User: The target is a tail fiber assembly protein from Pseudomonas rustica, possibly just one domain of it: APSVTPESQFQVRTELRAAALAAIAPLQYAVDLGIAEEAEAALLNEWKKYVVDLSRIDKKPGWPTEVIWPAIPA

The starting design is an antibody Fv: VH: QVQLVQSGAEVKKPGASVKVSCKASGYTFTDYLISWVRQAPGQGLEWMGVISYEGDSNYAQKLQGRVTMTTDTSTSTAYMELRSLRSDDTAVYYCARLDVLAFDVWGQGTTVTVSS VL: DIQMTQSPSSLSASVGDRVTITCRASEDIDILLSWYQQKPGKAPKLLIYATDLLQTGVPSRFSGSGSGTDFTLTISSLQPEDFATYYCQQDSSGYTFGQGTKLEIK

Modelled complex:
């Protein structure tokens, strides 16, 4: 059975960050072009907070065996 | 191969205008935004603005009113026009592709010299 | 506007040295920071995006770290071709570049 290691959990973080960046890009483009709706700007902020939480995941209690991953923004 | 190729160097007098082209190849032009960045001699990089293939644009505040960015999707070309040139507009002008929140491909640069 | 301050503005180092360049944002930019290398007479080249993601083709001796307001670019073993000016850039709110750090090889 796969064991939970720091390396395996960093791989999970990498995959989650990649998905987050894909969600962020179109929202950031709308902001960059000055055409973002208020809801789009708010969602962008939620995704940025999510990415920050991911970057700090290895400093939270439970690392690496009992990780609580941040909730994916709606 | 992804590439941005810019038009050649320009020498202009104060008060004139300059229009720099940036032809994209090797990728689907309509999938990415193009940004323009300039660099005065011996200075750092200064963001000028961004444009979509549909013509939506946003310009740096200090250039608002003097700059116009356009695209021609039939030729995969972006353009930047700077009007009412001053000597402190002397710089190398770059176009760059925006991909996943970074400028991943840059043109070779176009030197614009403004002198009397 | 978010101000980006790089430190140091210049440094000299020898081949093989470990080099660290820092970038500080005037407000929290999460992890939305890129690093670029520019050699004289050339366009900037993207090295790192999203703080620590290495752009394709960039040697593994380059790495990034940080979050919030304090960010670091590290070159683990300096090579002769690493002589250049390095810029950070935030993309959290608009696009702002740091003033640059010139790296000279002793």
């Amino acid at each position: 059975a796969p064991s939970v290691t720091p390396e395996s959990q960093f791989q999970v973080r990498t995959e989650l960050r990649a998905a987050a960046l894909a969600a962020i890009a179109p929202l950031q483009y709308a902001v960059d072009l000055g055409i973002a709706e208020e809801a789009e700007a708010a969602l962008l902020n939620e995704w940025k907070k999510y990415v920050v939480d991911l970057s700090r995941i290895d400093k939270k209690p439970g690392w690496p065996t009992e990780v609580i991953w941040p909730a994916i923004p709606a | 191969q992804v590439q941005l190729v810019q038009s050649g160097a320009e020498v202009k007098k104060p008060g004139a205008s300059v229009k720099v082209s940036c032809k994209a190849s090797g990728y689907t032009f309509t999938d990415y935004l193009i940004s323009w960045v300039r660099q005065a001699p011996g200075q750092g990089l200064e963001w000028m603005g961004v444009i979509s293939y549909e013509g939506d644009s946003n310009y740096a505040q200090k250039l608002q009113g003097r700059v116009t960015m356009t695209t021609d999707t039939s030729t995969s070309t972006a353009y930047m026009e700077l009007r009412s040139l001053r000597s402190d507009d002397t710089a190398v002008y770059y176009c760059a592709r925006l991909d996943v929140l970074a400028f991943d491909v840059w043109g070779q640069g176009t030197t614009v010299t403004v002198s009397s | 506007d978010i101000q980006m301050t790089q430190s140091p503005s210049s440094l000299s180092a020898s081949v093989g040295d470990r080099v660290t360049i820092t970038c500080r944002a005037s407000e929290d930019i999460d992890i939305l920071l890129s690093w670029y290398q520019q050699k004289p007479g050339k366009a900037p080249k993207l090295l790192i995006y999203a703080t620590d993601l290495l752009q394709t083709g960039v040697p593994s001796r380059f790495s990034g770290s940080g979050s919030g307001t304090d960010f670091t670019l590290t070159i683990s073993s300096l090579q002769p071709e690493d002589f250049a000016t390095y810029y950070c850039q935030q993309d959290s709110s608009g696009y702002t570049f740091g003033q640059g750090t010139k790296l000279e090889i002793k």

How does it sit?

Reply: Every structure and binding effect here is predicted by computation, not measured in a laboratory. Numbering runs sequentially along each chain.

The Fv lies on a largely helical surface. Heavy-chain loops cover target Leu21, Gln28, Tyr29, Asp32 and Leu33. Light-chain CDR-L1 meets target Lys48, Val51 and Val52, CDR-L2 reaches Arg17 and Leu21, and CDR-L3 hydrogen-bonds to Asp32.

User: What does heavy-chain L33N do in the first trial?

Reply: This CDR-H1 leucine rests against target Tyr29 and Leu33. Predicted affinity stays about level. The asparagine hydrogen-bonds to target Asp32, and the pose shifts, adding contacts elsewhere that may offset the lost packing. The starting design remains the parent sequence.

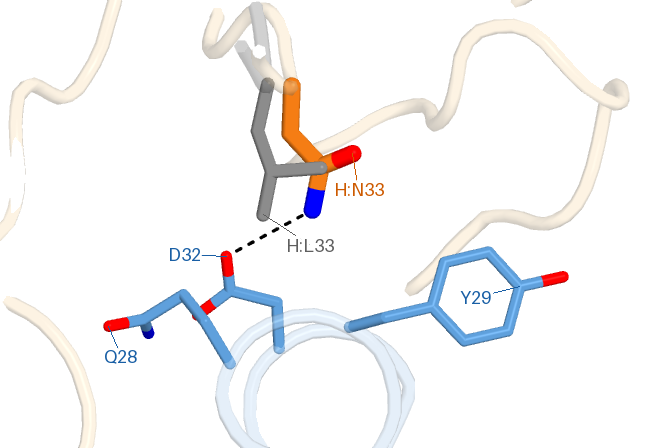
Heavy-chain L33N near target Gln28, Tyr29 and Asp32, with the old binder overlaid on the new pose (old side chain gray, new orange, target blue). Each close-up shows one of several predicted models, with close polar atoms joined by dashes; the description keeps to bonds found in a majority of the models.

User: And light-chain Y95N?

Reply: Tyr95 in CDR-L3 packs against target Asp32 and hydrogen-bonds to it. The mutation is predicted to be harmful and is dropped. No reliable pose emerges, so it is only a guess that asparagine is too short.

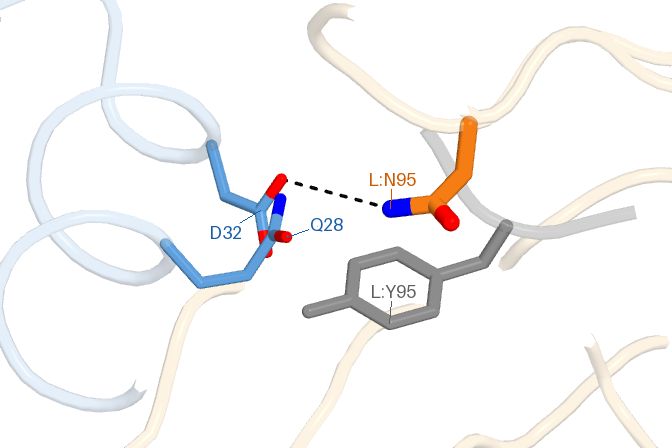
Light-chain Y95N with target Gln28 and Asp32.

User: What about heavy-chain L98P with light-chain Y95R?

Reply: Leu98 in CDR-H3 contacts target Tyr29, while Tyr95 holds target Asp32. Predicted affinity rises, and both mutations enter the parent sequence. The pose shifts: Pro98 only grazes Asp32, while Arg95 forms a salt bridge with it. A long, positive side chain suits that carboxylate, though neither mutation is tested alone.

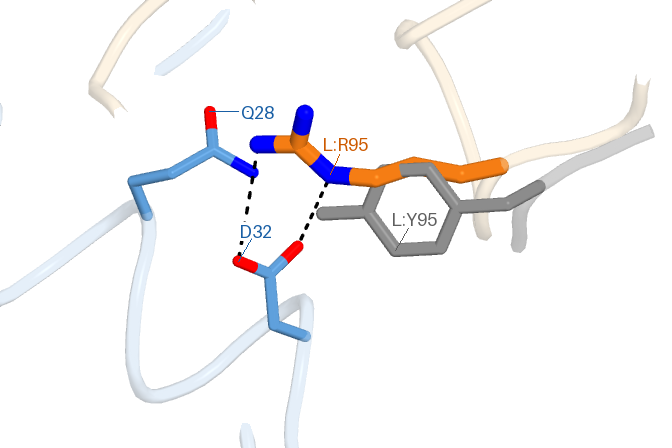
Light-chain Y95R with target Gln28 and Asp32, the old binder overlaid on the new pose.

User: How does light-chain A50I fare?

Reply: In the current pose, this CDR-L2 alanine touches target Val52. The mutation is expected to enhance affinity and is kept. Isoleucine reaches target Lys48 as well as Val52, and heavy-chain Val100 and Leu101 gain target Ala25 and Leu21, respectively. The larger hydrophobic side chain probably fills the interface better.

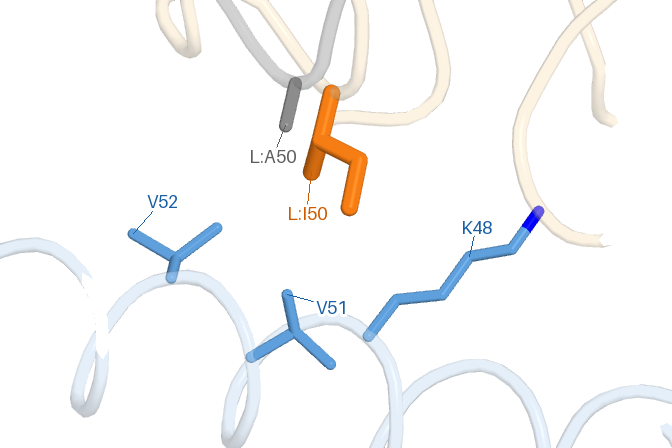
Light-chain A50I with target Lys48, Val51 and Val52.

User: And light-chain I29D?

Reply: Ile29 in CDR-L1 has no consistent target contact. The predicted effect is positive, so Asp29 joins the parent sequence. It has no consistent contact either, but neighboring light-chain Asp30 now packs against target Lys48, among other gains and losses. The benefit may be indirect, through loop shape or attraction to the target's lysines.

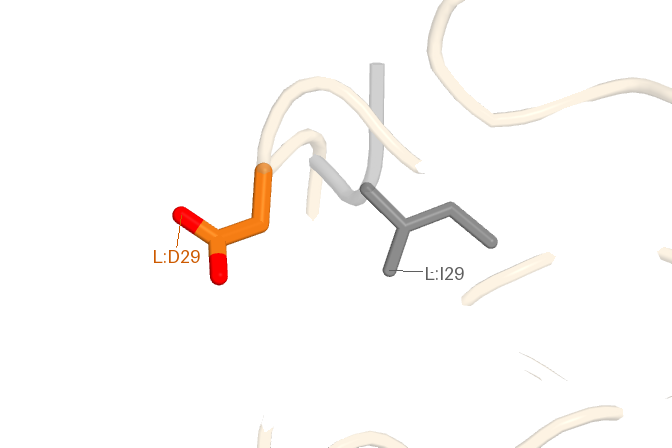
Light-chain I29D, with the old binder overlaid on the new pose and no target residue close enough to draw.

User: What happens with heavy-chain N58W?

Reply: Asn58 in CDR-H2 hydrogen-bonds to the backbone of target Asp32 and touches target Leu33. Predicted affinity falls, so asparagine stays. Tryptophan lies against target Leu33 and Gly34 but loses the hydrogen bond, which apparently matters more than added surface.

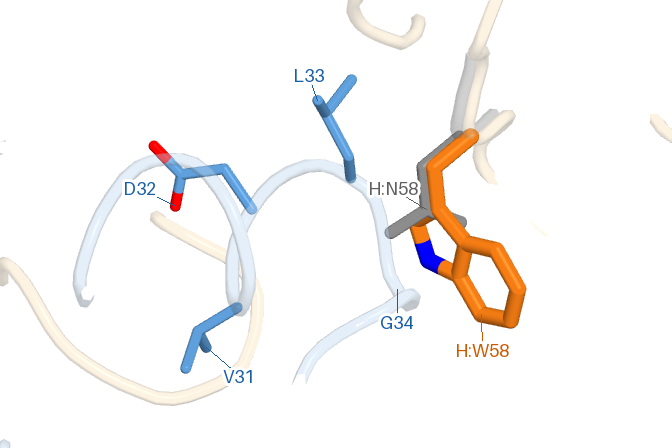
Heavy-chain N58W with target Val31, Asp32, Leu33 and Gly34.

User: And heavy-chain D56E with N58Y?

Reply: Both original residues contact target Leu33, and Asn58 supplies that backbone bond. The pair is expected to reduce affinity and is discarded. Glu56 still touches Leu33, while Tyr58, like tryptophan, reaches Leu33 and Gly34 without the bond. That shared loss is a likely cause, though Glu56 may contribute.

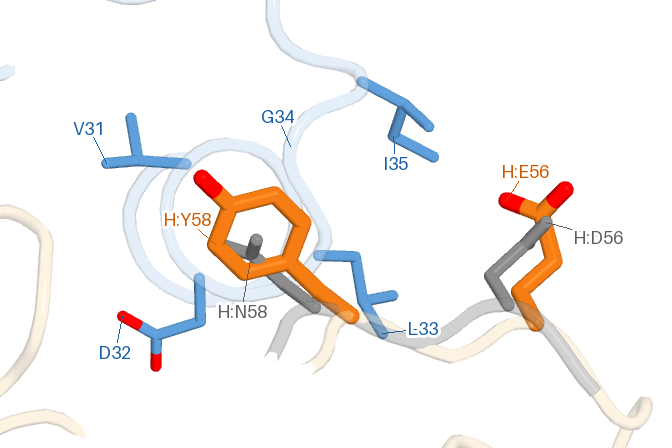
Heavy-chain N58Y and D56E with target Val31, Asp32, Leu33, Gly34 and Ile35.

User: What does light-chain L32V do?

Reply: Leu32 in CDR-L1 sits against target Lys48 and Val51. Here the predicted effect is negative, and leucine is retained. Valine merely brushes Lys48 and Val52, and light-chain Asp30 loses target Lys48 and Lys49. Leucine's extra reach seems to keep this loop seated.

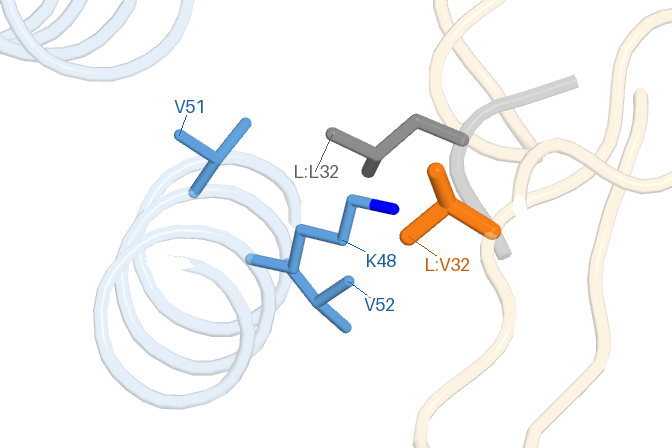
Light-chain L32V with target Lys48, Val51 and Val52.

User: How about heavy-chain D99E?

Reply: Asp99 in CDR-H3 hardly touches target Tyr29. The mutation is predicted to be harmless but no real gain, so it is not adopted. Glutamate keeps the same charge and the same marginal contact.

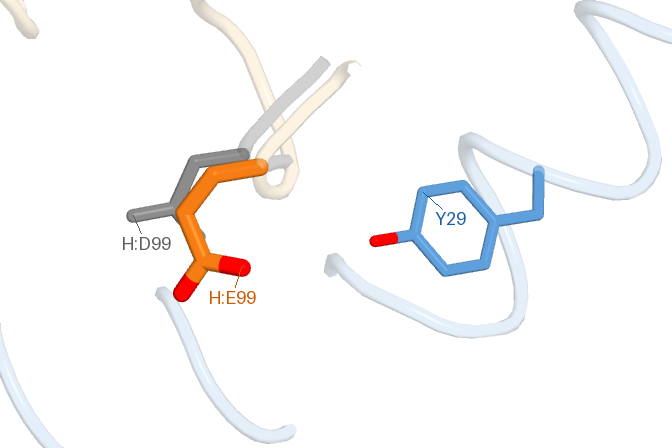
Heavy-chain D99E with target Tyr29.

User: And light-chain L32A with L53G?

Reply: Leu32 contacts target Lys48 and Val51, and Leu53 in CDR-L2 leans on target Arg17. Predicted affinity falls, and both leucines stay. Ala32 only skims Lys48, Gly53 only skims Arg17, and light-chain Asp30 again loses both target lysines. Reduced packing is the likely cost, though the two effects cannot be separated.

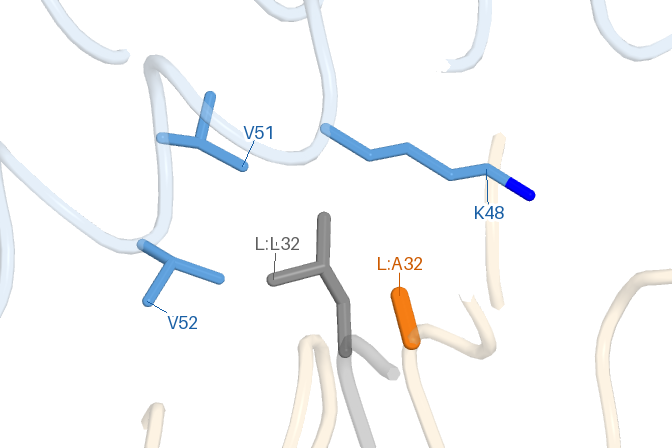
Light-chain L32A with target Lys48, Val51 and Val52.

User: What about heavy-chain I51V with light-chain I50F?

Reply: Ile51 in CDR-H2 grazes target Leu33, and Ile50 by now rests on target Leu21. The combination is predicted to be harmful and is set aside. Heavy-chain Val51 has no lasting contact. Phe50 meets target Ile24 and Val51 instead, and light-chain Asp52 loses its salt bridge to target Arg17. The ring may be too bulky, but it is not tested alone.

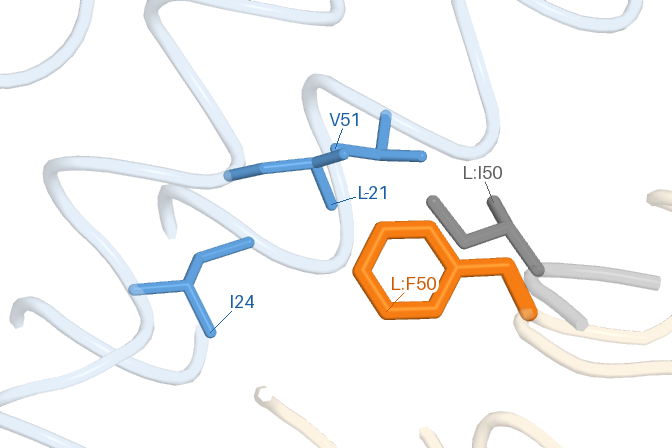
Light-chain I50F with target Leu21, Ile24 and Val51.

User: And heavy-chain L33F with light-chain I50F?

Reply: Heavy-chain Leu33 contacts target Tyr29 and Leu33, while Ile50 contacts target Leu21. Predicted affinity falls sharply, leaving the parent sequence unchanged. Phe33 keeps the same partners, but Phe50 moves to target Val51, and heavy-chain Leu101 also loses Leu21. Two rings may crowd the interface, with Phe50 suspect because it appears in both pairs.

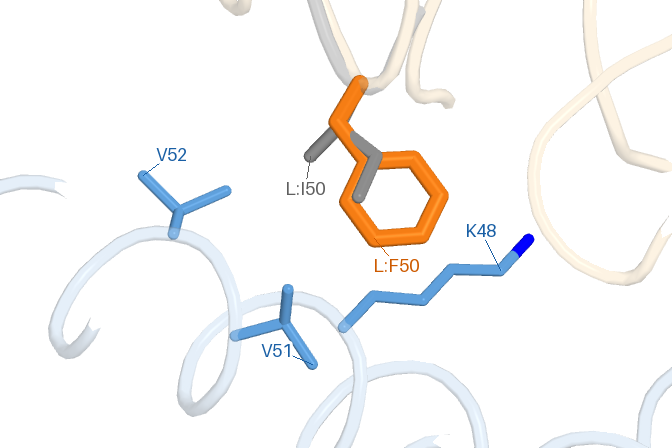
Light-chain I50F with target Lys48, Val51 and Val52, the old binder overlaid on the new pose.

User: What comes of heavy-chain Y32D with light-chain D52S?

Reply: Tyr32 in CDR-H1 has only slight contact with target Tyr29, and Asp52 in CDR-L2 forms the salt bridge to target Arg17. The predicted effect is roughly neutral, and neither is kept. Heavy-chain Asp32 hydrogen-bonds to Tyr29, while Ser52 has no stable contact. The gain and loss may cancel, or both may be minor.

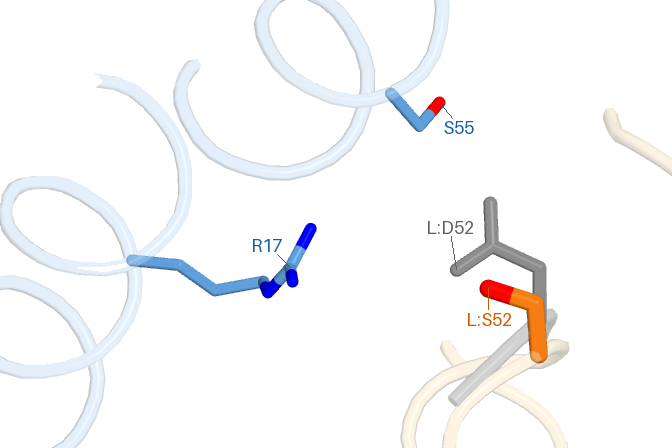
Light-chain D52S with target Arg17 and Ser55.

User: And heavy-chain L101G?

Reply: Leu101 in CDR-H3 lies against target Leu21 and Gln28. This mutation is expected to reduce affinity and is rejected. Glycine holds neither contact, and CDR-L1 loses several of its own, suggesting that the leucine also steadies the pose.

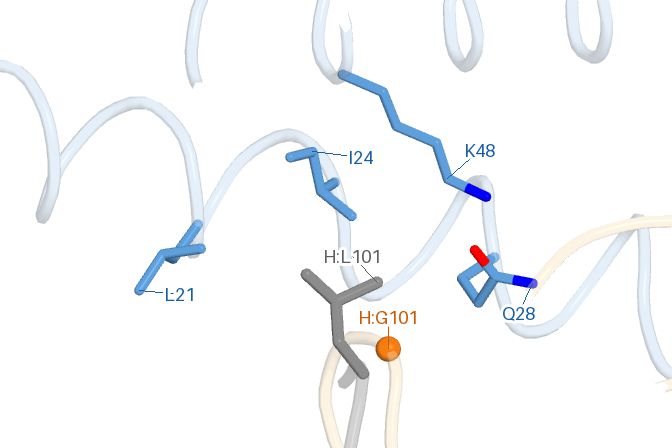
Heavy-chain L101G with target Leu21, Ile24, Gln28 and Lys48.

User: How does heavy-chain S52P fare?

Reply: Ser52 in CDR-H2 touches target Leu33. The predicted effect is negative, so serine stays. Proline keeps that contact, though heavy-chain Asp56 loses it. Proline might strain the loop, but the contacts offer no clear explanation.

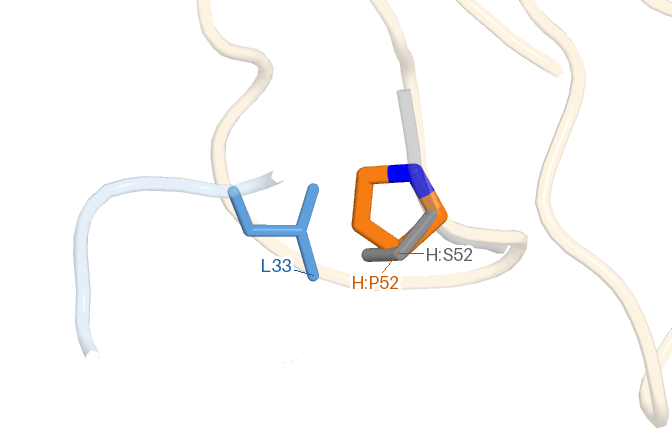
Heavy-chain S52P with target Leu33.

User: What about heavy-chain L101F?

Reply: Again the leucine starts against target Leu21 and Gln28. Predicted affinity falls, and the mutation is dropped. Phenylalanine keeps Leu21 but trades Gln28 for target Val51, which light-chain Leu32 loses. The ring may displace its neighbors, so shape seems to matter alongside hydrophobicity.

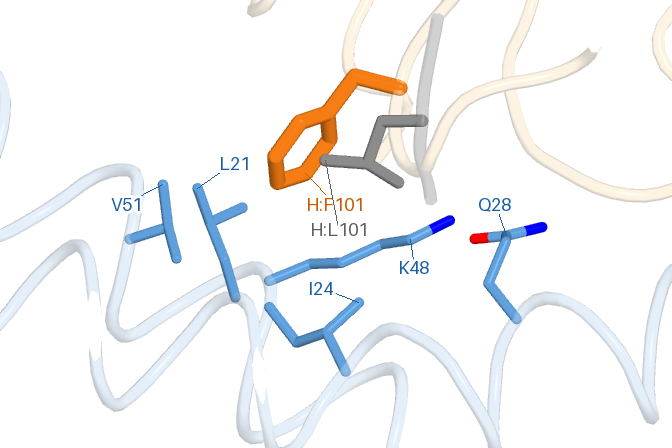
Heavy-chain L101F with target Leu21, Ile24, Gln28, Lys48 and Val51.

User: And heavy-chain S52D with light-chain L53I?

Reply: Ser52 contacts target Leu33, and Leu53 contacts target Arg17. Together the mutations are predicted to be helpful, and both enter the parent sequence. Each new residue keeps its predecessor's partner, while heavy-chain Asp56 loses Leu33, as it does with proline. The contacts do not explain the gain, and neither mutation can be credited alone.

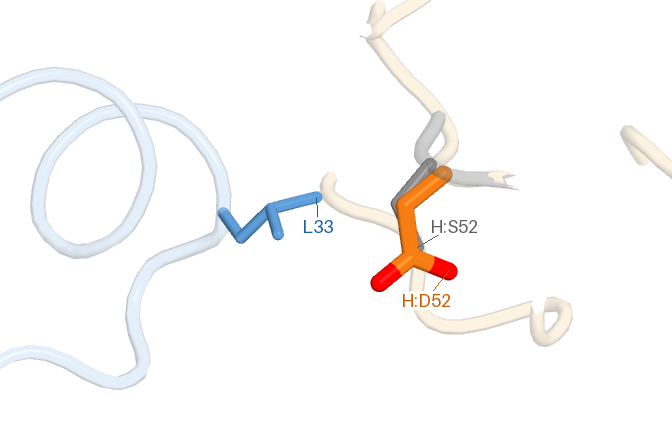
Heavy-chain S52D with target Leu33.

User: What does heavy-chain L101K do?

Reply: Leu101 still touches target Leu21 and Gln28. The predicted effect is strongly negative, so leucine is retained. Lysine keeps only Leu21, and light-chain Asp30 loses target Lys48. A positive charge is probably costly against this hydrophobic patch, especially near Lys48.

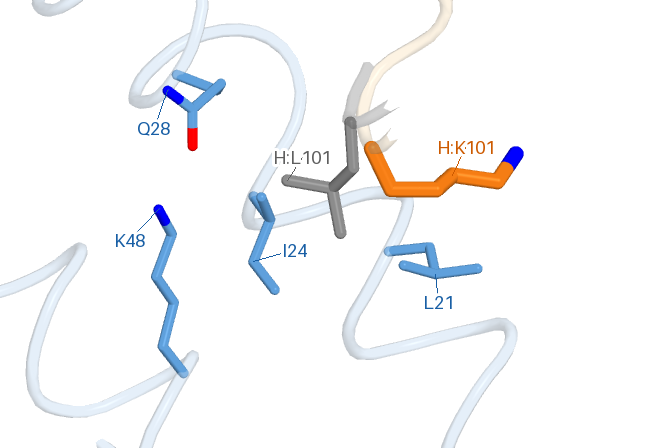
Heavy-chain L101K with target Leu21, Ile24, Gln28 and Lys48.

User: Which design is best overall?

Reply: It carries heavy-chain S52D and L98P with light-chain I29D, A50I, L53I and Y95R: VH: QVQLVQSGAEVKKPGASVKVSCKASGYTFTDYLISWVRQAPGQGLEWMGVIDYEGDSNYAQKLQGRVTMTTDTSTSTAYMELRSLRSDDTAVYYCARPDVLAFDVWGQGTTVTVSS VL: DIQMTQSPSSLSASVGDRVTITCRASEDDDILLSWYQQKPGKAPKLLIYITDILQTGVPSRFSGSGSGTDFTLTISSLQPEDFATYYCQQDSSGRTFGQGTKLEIK

Its predicted affinity is far above the starting design's, with moderate confidence in the modelled interface.

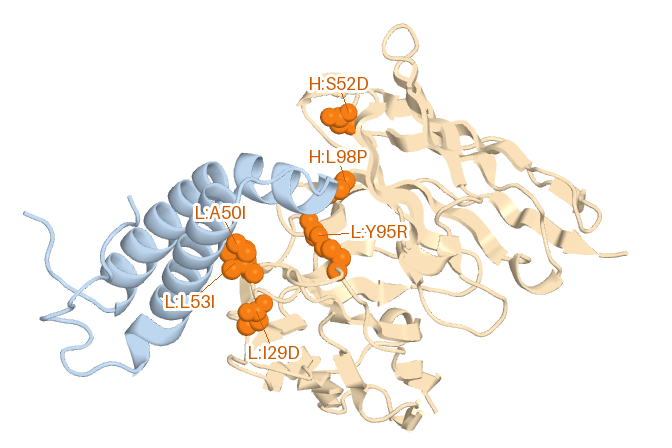
The final complex, target pale blue and binder pale orange, with side chains that differ from the start as orange spheres.

User: What does this target want from a binder?

Reply: The predictions favor medium-sized aliphatic side chains on its helices: heavy-chain Val100 and Leu101 and light-chain Ile50 around target Leu21, and light-chain Leu32 against target Lys48 and Val51. Heavy-chain Leu33 covers target Tyr29 and Leu33, though asparagine is tolerated there.

Target Asp32 is best served by light-chain Arg95 at its side chain and heavy-chain Asn58 at its backbone. Acidic light-chain residues suit the target's basic ones, with Asp30 and Asp91 at Lys48 and Asp52 at Arg17, although that last bridge may be replaceable. Light-chain Asp29 appears to help indirectly.

The predictions argue against shrinking light-chain Leu32, asparagine at light-chain 95, proline at heavy-chain 52, and aromatic rings at heavy-chain 58 or, less certainly, light-chain 50. At heavy-chain 101, they favor leucine over glycine, phenylalanine and especially lysine.